The target is a bacterial tail assembly chaperone E/41/14-like protein, or possibly one domain of it, and the binder is an 84-residue minibinder.

Target sequence: MSSASTQPLPIVTSIDLLFPLDNGITKLVMRRPKVRDLRAADKIKGGPAEVEVSMFSNLCEVSPDDIDSMDMADYGELQKTYASFLSPRKKTSKSAASS

Starting design: SEEELREQEELMEILIRIVKRYFRGYKKALAENGNENSPAVQFVRRQLEPVFNFSKSYFEEYGEGFPKAEYFRKILEEVEKALQ

Predicted complex (target, then binder):
């Protein structure tokens, strides 16, 4: 079989922090969300900010307090990274296998 | 496959709930601040918009045959109009 479609998609993205966290962290690595991450987010009680902080905490594997302590510019980079993972540009979404 | 269909429907159900929660937060922020340009409204808009865009695209691809398709479509239309 052809190996042409084995090119891996990016599964993580590294974010270099402009402002290191109090515990010395200078870089976060966000993994792509899976259905289980959205299912977990769905179960979180609270408003949108609480849901998003908890979700980023899981995707970056740091504590919610670490996310809460971020400079807003760095937090914005997490939002951009997360948004990029949700991009609808994947070509495979039209595959004939969808029926 | 039927398993893929069930997974697609589960994700659409989750997306309905998350979009509604974020949209509720957006509407609350707008009502409390009276101004779309306020930082509080813009913060919630940045939370809502990516999930909305994903949900709209996902619904366009997989929404045919979804039991709650009309409900989801109306939610997405309402959010889209609010974000214009």
């Amino acid at each position: 079989m052809s190996s042409a479609s084995t090119q891996p998609l990016p599964i993580v993205t590294s974010i270099d922090l402009l402002f290191p966290l109090d515990n010395g962290i200078t870089k976060l690595v966000m993994r792509r969300p899976k259905v289980r991450d959205l299912r977990a987010a769905d179960k979180i009680k609270g408003g949108p900010a609480e849901v998003e902080v908890s979700m980023f905490s899981n995707l970056c594997e740091v504590s919610p307090d670490d996310i809460d302590s971020m400079d807003m510019a760095d937090y914005g980079e997490l939002q951009k990274t997360y948004a990029s993972f949700l991009s609808p540009r994947k070509k495979t979404s039209k595959s004939a296998a969808s029926s | 496959s039927e398993e893929e269909l069930r997974e697609q429907e589960e994700l659409m159900e989750i997306l309905i709930r998350i979009v509604k929660r974020y949209f509720r937060g957006y509407k609350k922020a707008l009502a409390e601040n009276g101004n779309e340009n306020s930082p509080a409204v813009q913060f919630v808009r940045r939370q809502l918009e990516p999930v909305f865009n994903f949900s709209k695209s996902y619904f366009e691809e997989y929404g045919e045959g979804f039991p709650k398709a009309e409900y989801f479509r109306k939610i997405l239309e309402e959010v889209e109009k609010a974000l214009q």

Two binder helices meet the target. Helix 1 runs past target residues L38, R39 and D42 toward P48 and V51. Helix 2 lies beside target P48 and E52 and along the stretch from M72 to P88.

The structures and binding effects described here all come from computation, not experiment. Each step makes one edit to the parent sequence, the best design up to that point.

## Step 1: I14R

Problem: Binder I14, on helix 1, rests against target L38 and R39. Would I14R be a step backward?

Solution: Yes, predicted binding worsens greatly, and the binder can no longer be placed reliably. Arginine probably suits neither the greasy L38 nor the positive R39. I14 stays.

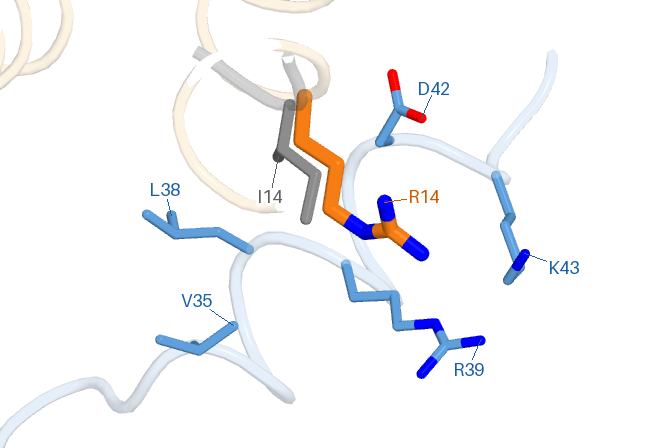
The I14R edit near target L38, R39 and D42, with the old side chain in gray, the new one in orange and target residues in blue. Dashes in these pictures mark polar contacts in a single prediction; only those that persist from model to model count as bonds in the text.

## Step 2: F54Y

Problem: Binder F54, on helix 2, lies against target L86. Can you tell whether F54Y improves or worsens binding?

Solution: Neither; the prediction looks neutral. Tyrosine still meets L86, suggesting that the ring matters and the hydroxyl adds little. The parent keeps F54.

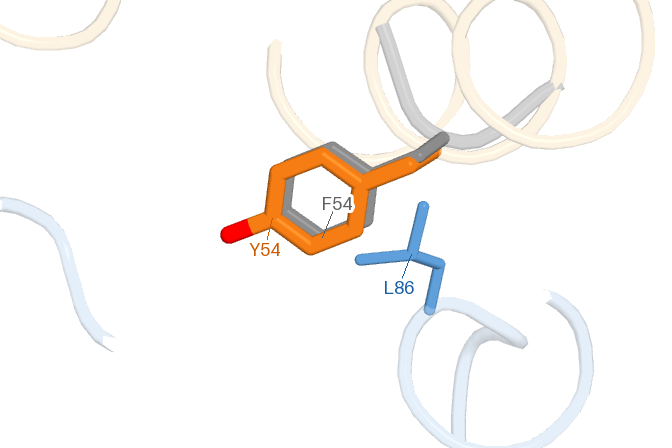
The F54Y edit beside target L86.

## Step 3: E10L

Problem: Binder E10, on helix 1, forms a salt bridge with target R39. Sort E10L into one of three bins: stronger binder, weaker binder, or no change.

Solution: Weaker binder, by prediction, with no dependable binding arrangement. Leucine cannot pair with the charge of R39, which likely explains the loss. E10 stays.

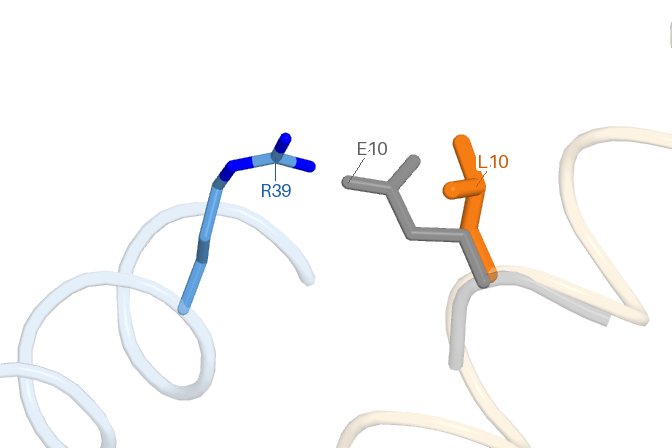
The E10L edit beside target R39.

## Step 4: Q47H

Problem: Binder Q47, on helix 2, presses against target P48 and E52. Would Q47H set the binder back?

Solution: Yes, computed binding is far worse, and the binder's placement becomes uncertain. A rigid ring may fit badly where flexible glutamine can adapt. The edit is dropped.

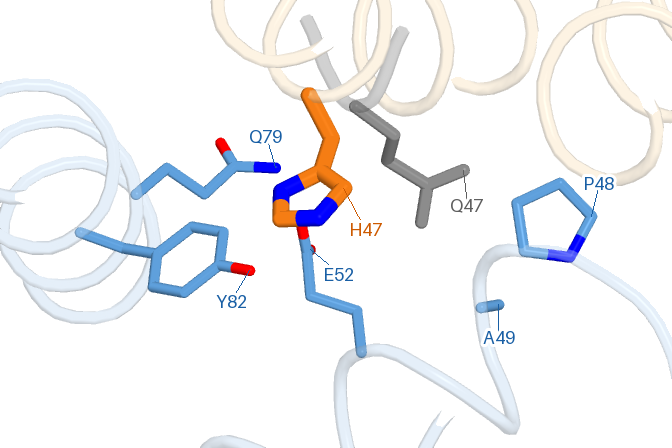
The Q47H edit near target P48, E52 and Q79.

## Step 5: S57D

Problem: Binder S57, on helix 2, touches target P88. Does S57D improve or worsen binding?

Solution: Neither; predicted binding is about the same. Aspartate only grazes P88, so this contact at the edge of the interface probably contributes little. S57 stays.

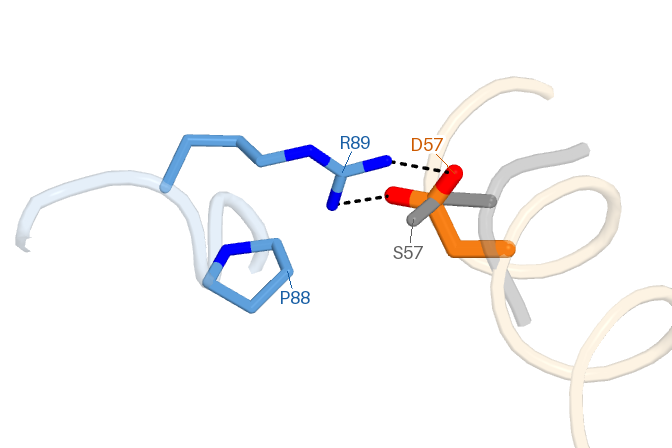
The S57D edit near target P88 and R89.

## Step 6: Q47G

Problem: Q47G removes the helix 2 side chain that meets target P48 and E52. Stronger binder, weaker binder, or no change?

Solution: Stronger binder, in the prediction. The glycine only brushes target E52 and Q79, but binder Y22 gains a hydrogen bond to E52 and binder V44 reaches target P48. Although glycine tends to destabilize helices, here it seems to make room for other residues to engage. Q47G enters the parent sequence.

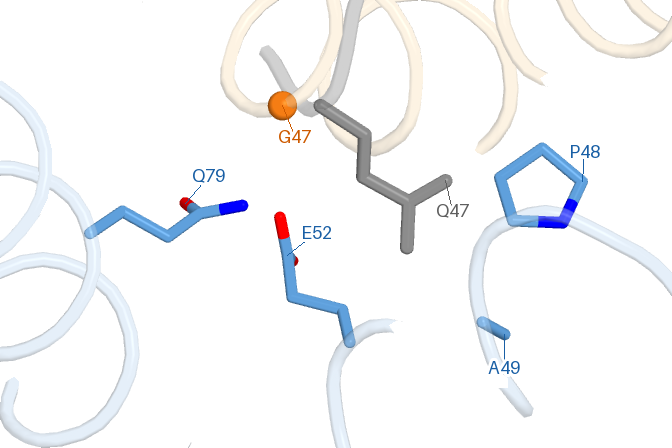
The Q47G edit near target P48, E52 and Q79.

## Step 7: R46N

Problem: Binder R46, on helix 2, leans on target Q79 and hydrogen-bonds to it. Would R46N be a step backward?

Solution: No, it is a large predicted step forward. Asparagine makes the same kinds of contact with Q79, so the contacts do not explain the gain. Perhaps a short, neutral amide holds the bond at less cost than a long, flexible arginine. R46N is carried forward.

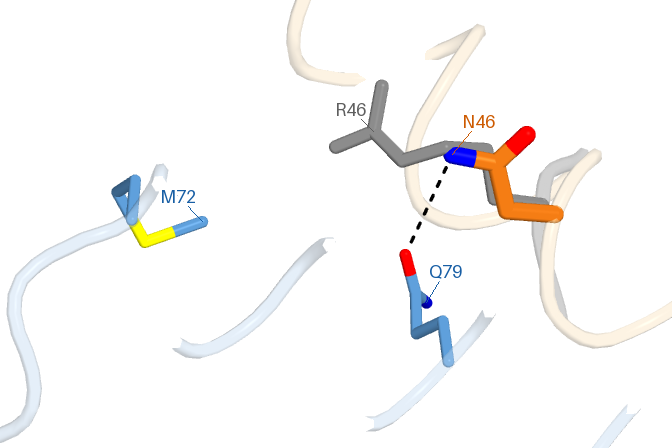
The R46N edit near target M72 and Q79.

## Step 8: F43A

Problem: Binder F43, on helix 2, nestles against target M72 and Y75, while its backbone hydrogen-bonds to target Q79. Can you tell whether F43A helps or hurts?

Solution: It hurts predicted binding. The backbone bond survives, but the contacts with M72 and Y75 vanish. Binder N46 also loses its hydrogen bond to Q79, and binder I18 and P50 part from target D42 and L86, respectively. The ring probably both covers a hydrophobic patch and steadies the wider interface. F43 stays.

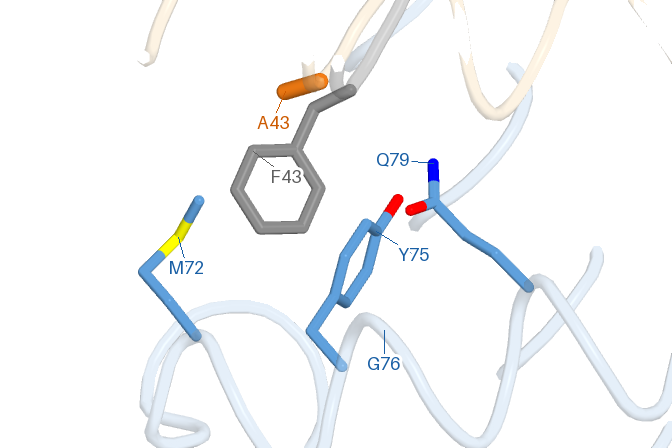
The F43A edit near target M72, Y75 and Q79.

## Step 9: G25K

Problem: Binder G25, on helix 1, just skims target P48. Which bin takes G25K: stronger, weaker, or no change?

Solution: Much weaker, as modelled. Lysine lies against P48 and binder F43 picks up target A49, but binder V44 loses P48. The long side chain may disturb the fit around the proline, so added contact need not help. The parent keeps G25.

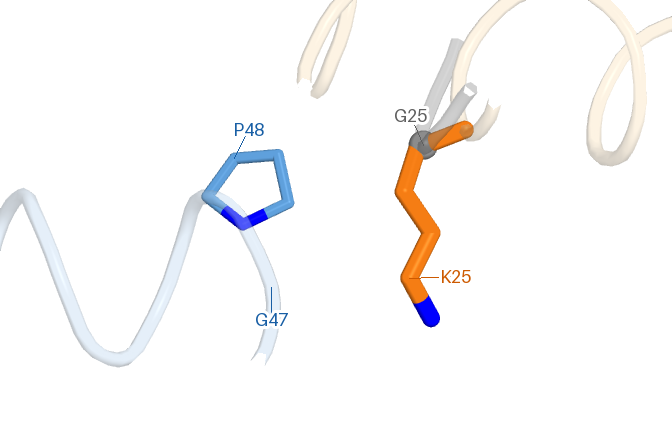
The G25K edit near target G47 and P48.

## Step 10: I14L

Problem: In the current parent, binder I14 on helix 1 touches target L38, R39 and D42. Would I14L be a step backward?

Solution: Yes, predicted binding worsens. Leucine keeps R39 and D42 but misses L38, while binder R21 loses target G47 and binder P50 loses target L86. Taken with step 1, this suggests that the site needs isoleucine's shape as well as its hydrophobicity. I14 stays.

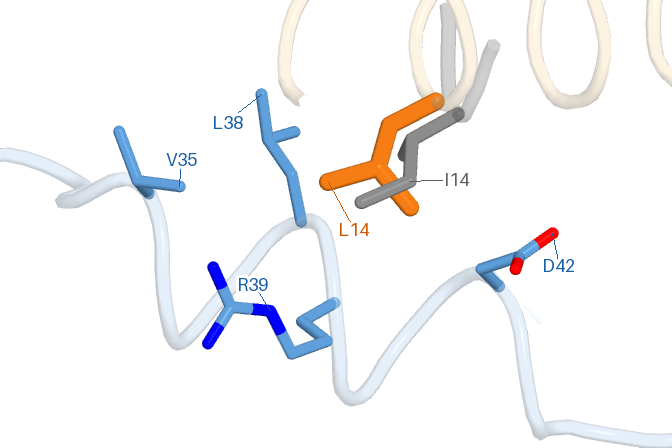
The I14L edit near target L38, R39 and D42.

## Step 11: Y22N

Problem: Binder Y22, on helix 1, rests against target P48 and E52 and hydrogen-bonds to E52. Does Y22N improve or worsen binding?

Solution: It worsens the computed binding. Asparagine scarcely reaches P48 and loses E52. Binder V44 also leaves P48, and binder R21 trades a hydrogen bond to the target backbone at D42 for one at A41. Asparagine seems unable to replace a ring that covers the proline while delivering a hydroxyl to the glutamate. Y22 stays.

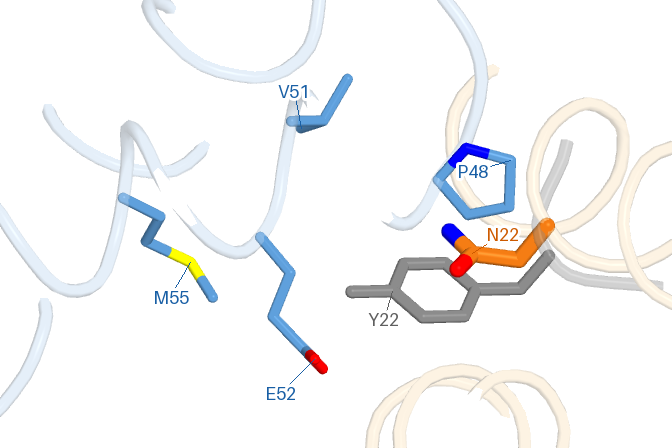
The Y22N edit near target P48, V51 and E52.

## Step 12: G47N

Problem: Binder G47, on helix 2, lightly brushes target E52 and Q79. Sort G47N: stronger binder, weaker binder, or no change.

Solution: A far weaker binder is predicted, with no reliable placement. A side chain probably refills the space that glycine opened. Size may not be the whole story, since the longer glutamine allowed a defined complex in the starting design. The glycine stays.

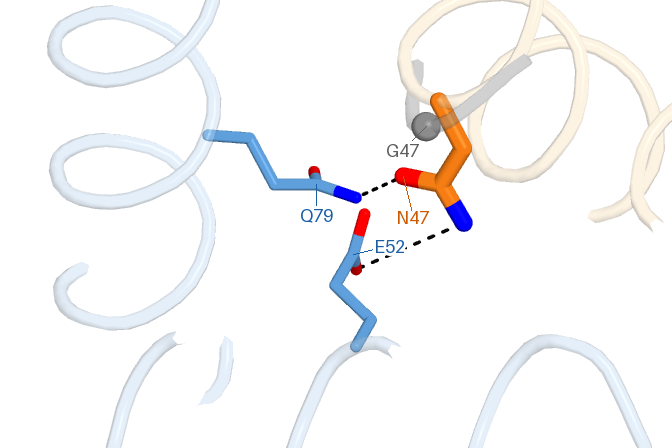
The G47N edit near target E52 and Q79.

## Step 13: N35S

Problem: Binder N35 sits in a loop and makes no lasting contact with the target. Would N35S be a step backward?

Solution: No, the prediction is more like standing still. Serine makes no lasting contact either, which likely explains the tolerance. The parent keeps N35.

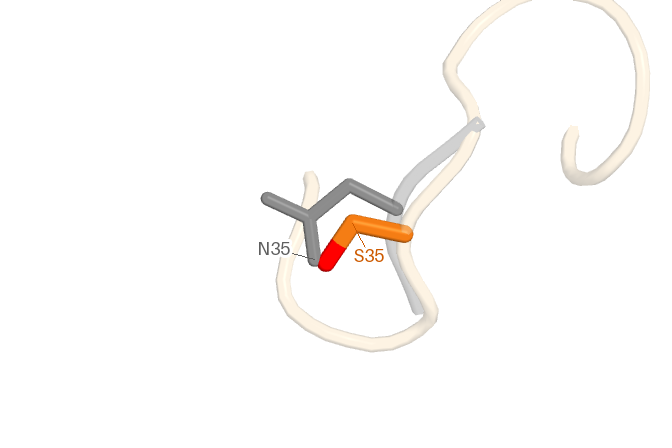
The N35S edit, with no target residue close enough to draw.

## Step 14: Y22R

Problem: Y22R replaces the helix 1 tyrosine that touches target P48 and hydrogen-bonds to target E52. Can you tell whether it improves or worsens binding?

Solution: It greatly worsens predicted binding, leaving the arrangement of the complex in doubt. Arginine could in principle pair with E52, but like asparagine it has no aromatic ring, which may be what this site needs. Y22 stays.

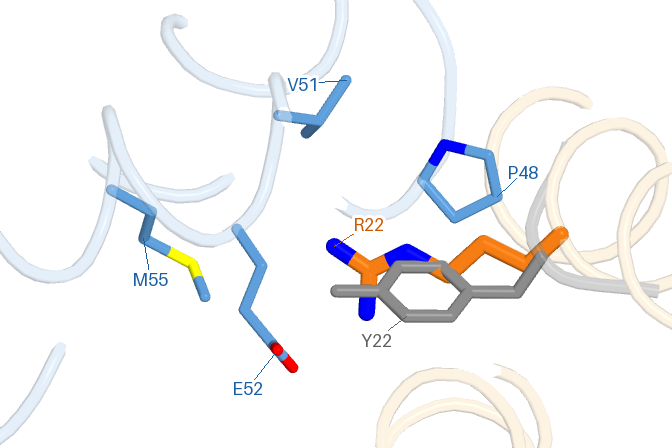
The Y22R edit near target P48, V51 and E52.

## Step 15: L11Y

Problem: Binder L11, on helix 1, sits against target V35. Does L11Y belong under stronger, weaker, or no change?

Solution: Weaker, according to the prediction. Tyrosine keeps V35 and adds target L38, so the contacts alone do not account for the decline. Its bulk or polar tip may suit this hydrophobic spot less well than leucine. L11 stays.

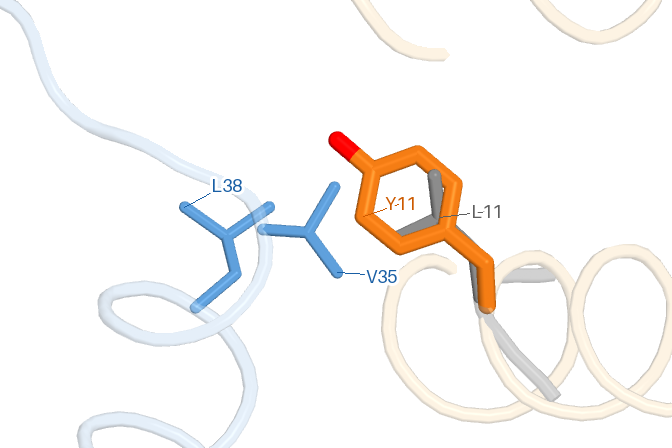
The L11Y edit near target V35 and L38.

## Step 16: L11R

Problem: L11R puts a positive charge on helix 1, where binder L11 meets target V35. Would that be a step backward?

Solution: Yes, a large one in computed binding. Arginine still touches V35, and binder R21 gains a hydrogen bond to the backbone of target A41. No lost contact explains the drop, but a charge beside valine is plausibly more costly than tyrosine's hydroxyl. The edit is dropped.

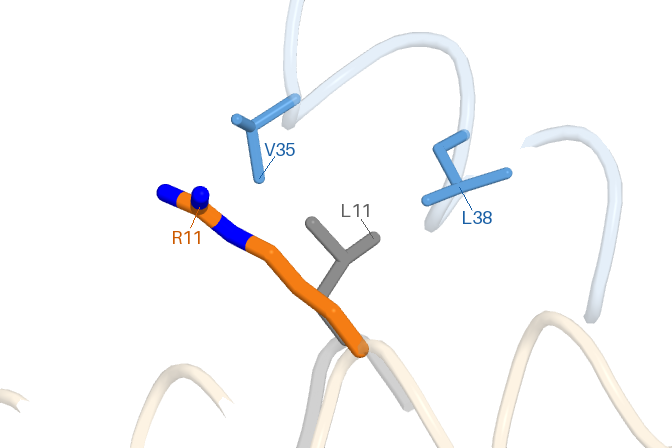
The L11R edit near target V35 and L38.

## Step 17: R21K

Problem: Binder R21, on helix 1, hydrogen-bonds to the target backbone at D42, I44 and G46, and touches target G47 and V51. Does R21K improve or worsen binding?

Solution: It improves predicted binding. Lysine gives up the D42 bond, keeps the rest, and also settles against target G46. Binder V44 and P50 lose target P48 and L86, respectively, so the contacts do not clearly explain the gain. Lysine's compact tip may fit the loop's backbone carbonyls better. R21K joins the parent sequence.

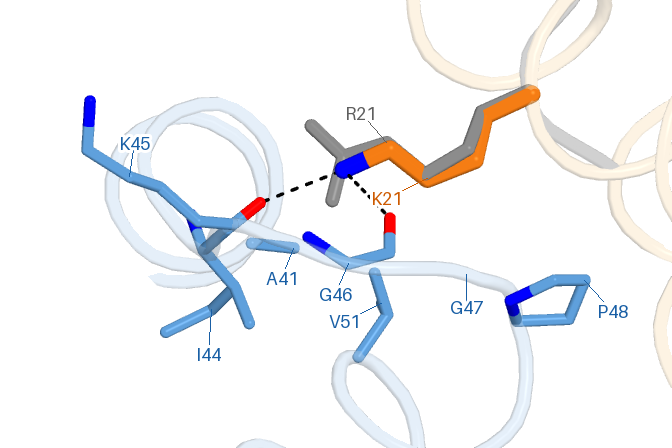
The R21K edit near target I44, G46, G47 and V51.

## Step 18: I18L

Problem: Binder I18, on helix 1, now rests against target D42. Sort I18L: stronger binder, weaker binder, or no change.

Solution: No appreciable change is predicted. Leucine touches target A41 instead, apparently an even trade. The parent keeps I18.

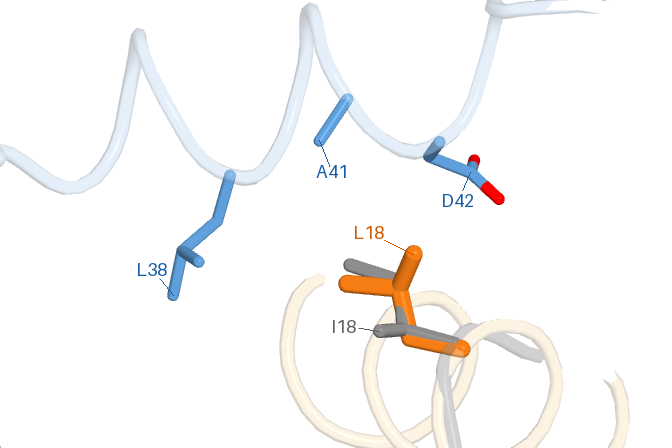
The I18L edit near target L38, A41 and D42.

## Step 19: R17L

Problem: Binder R17, on helix 1, forms a salt bridge with target D42. Would R17L be a step backward?

Solution: Yes, predicted binding is far worse, and the binder has no trustworthy position on the target. Leucine probably leaves the charge of D42 without its partner. R17 stays.

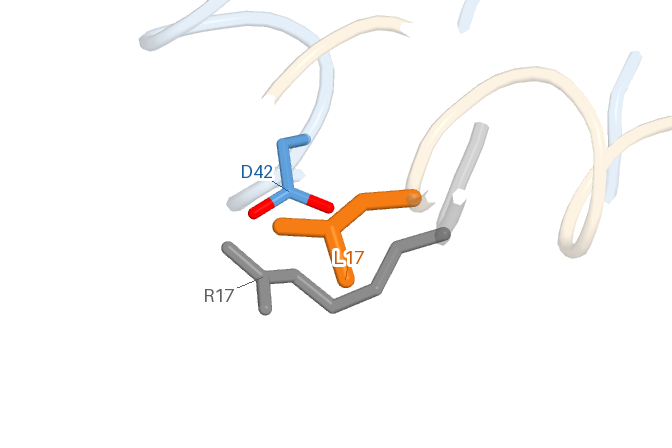
The R17L edit beside target D42.

## What the predictions favor

The best design carries Q47G, R46N and R21K. It is predicted to bind far better than the starting design, through a confidently modelled interface.

Final design: SEEELREQEELMEILIRIVKKYFRGYKKALAENGNENSPAVQFVRNGLEPVFNFSKSYFEEYGEGFPKAEYFRKILEEVEKALQ

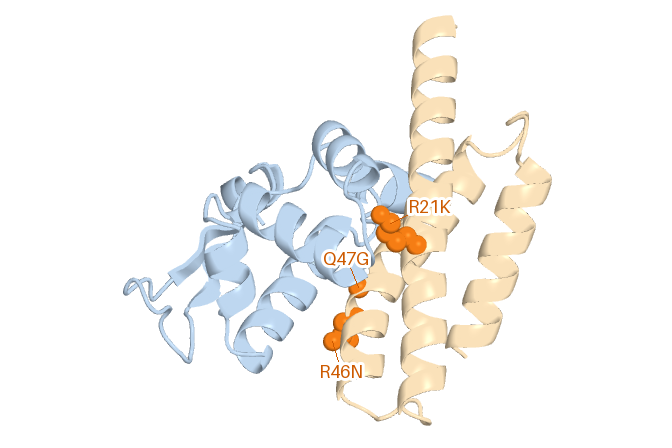
The whole final complex, with the target in pale blue, the binder in pale orange and the side chains that differ from the start as orange spheres.

On binder helix 1, the predictions favor charges that complement the target: E10 opposite target R39, and R17 opposite target D42. Beside them, binder L11 and I14 supply aliphatic side chains for target V35 and L38. Binder position 21 prefers lysine to arginine against the backbone of the target's I44 to G47 loop, and binder Y22 offers a ring to target P48 and a hydroxyl to target E52.

On helix 2, they favor an aromatic F43 against target M72 and Y75, a short polar N46 facing target Q79, and glycine at binder position 47. Binder P50 and F54 add nonpolar contact with target A83 and L86. Binder positions 18, 35, 54 and 57 each tolerate the substitution tried.

The predictions argue against breaking either salt bridge, putting arginine at binder positions 11 or 14, removing the rings at 22 or 43, and crowding the glycines at 25 and 47. Around target P48 and E52, leaving room appears to matter as much as making contact.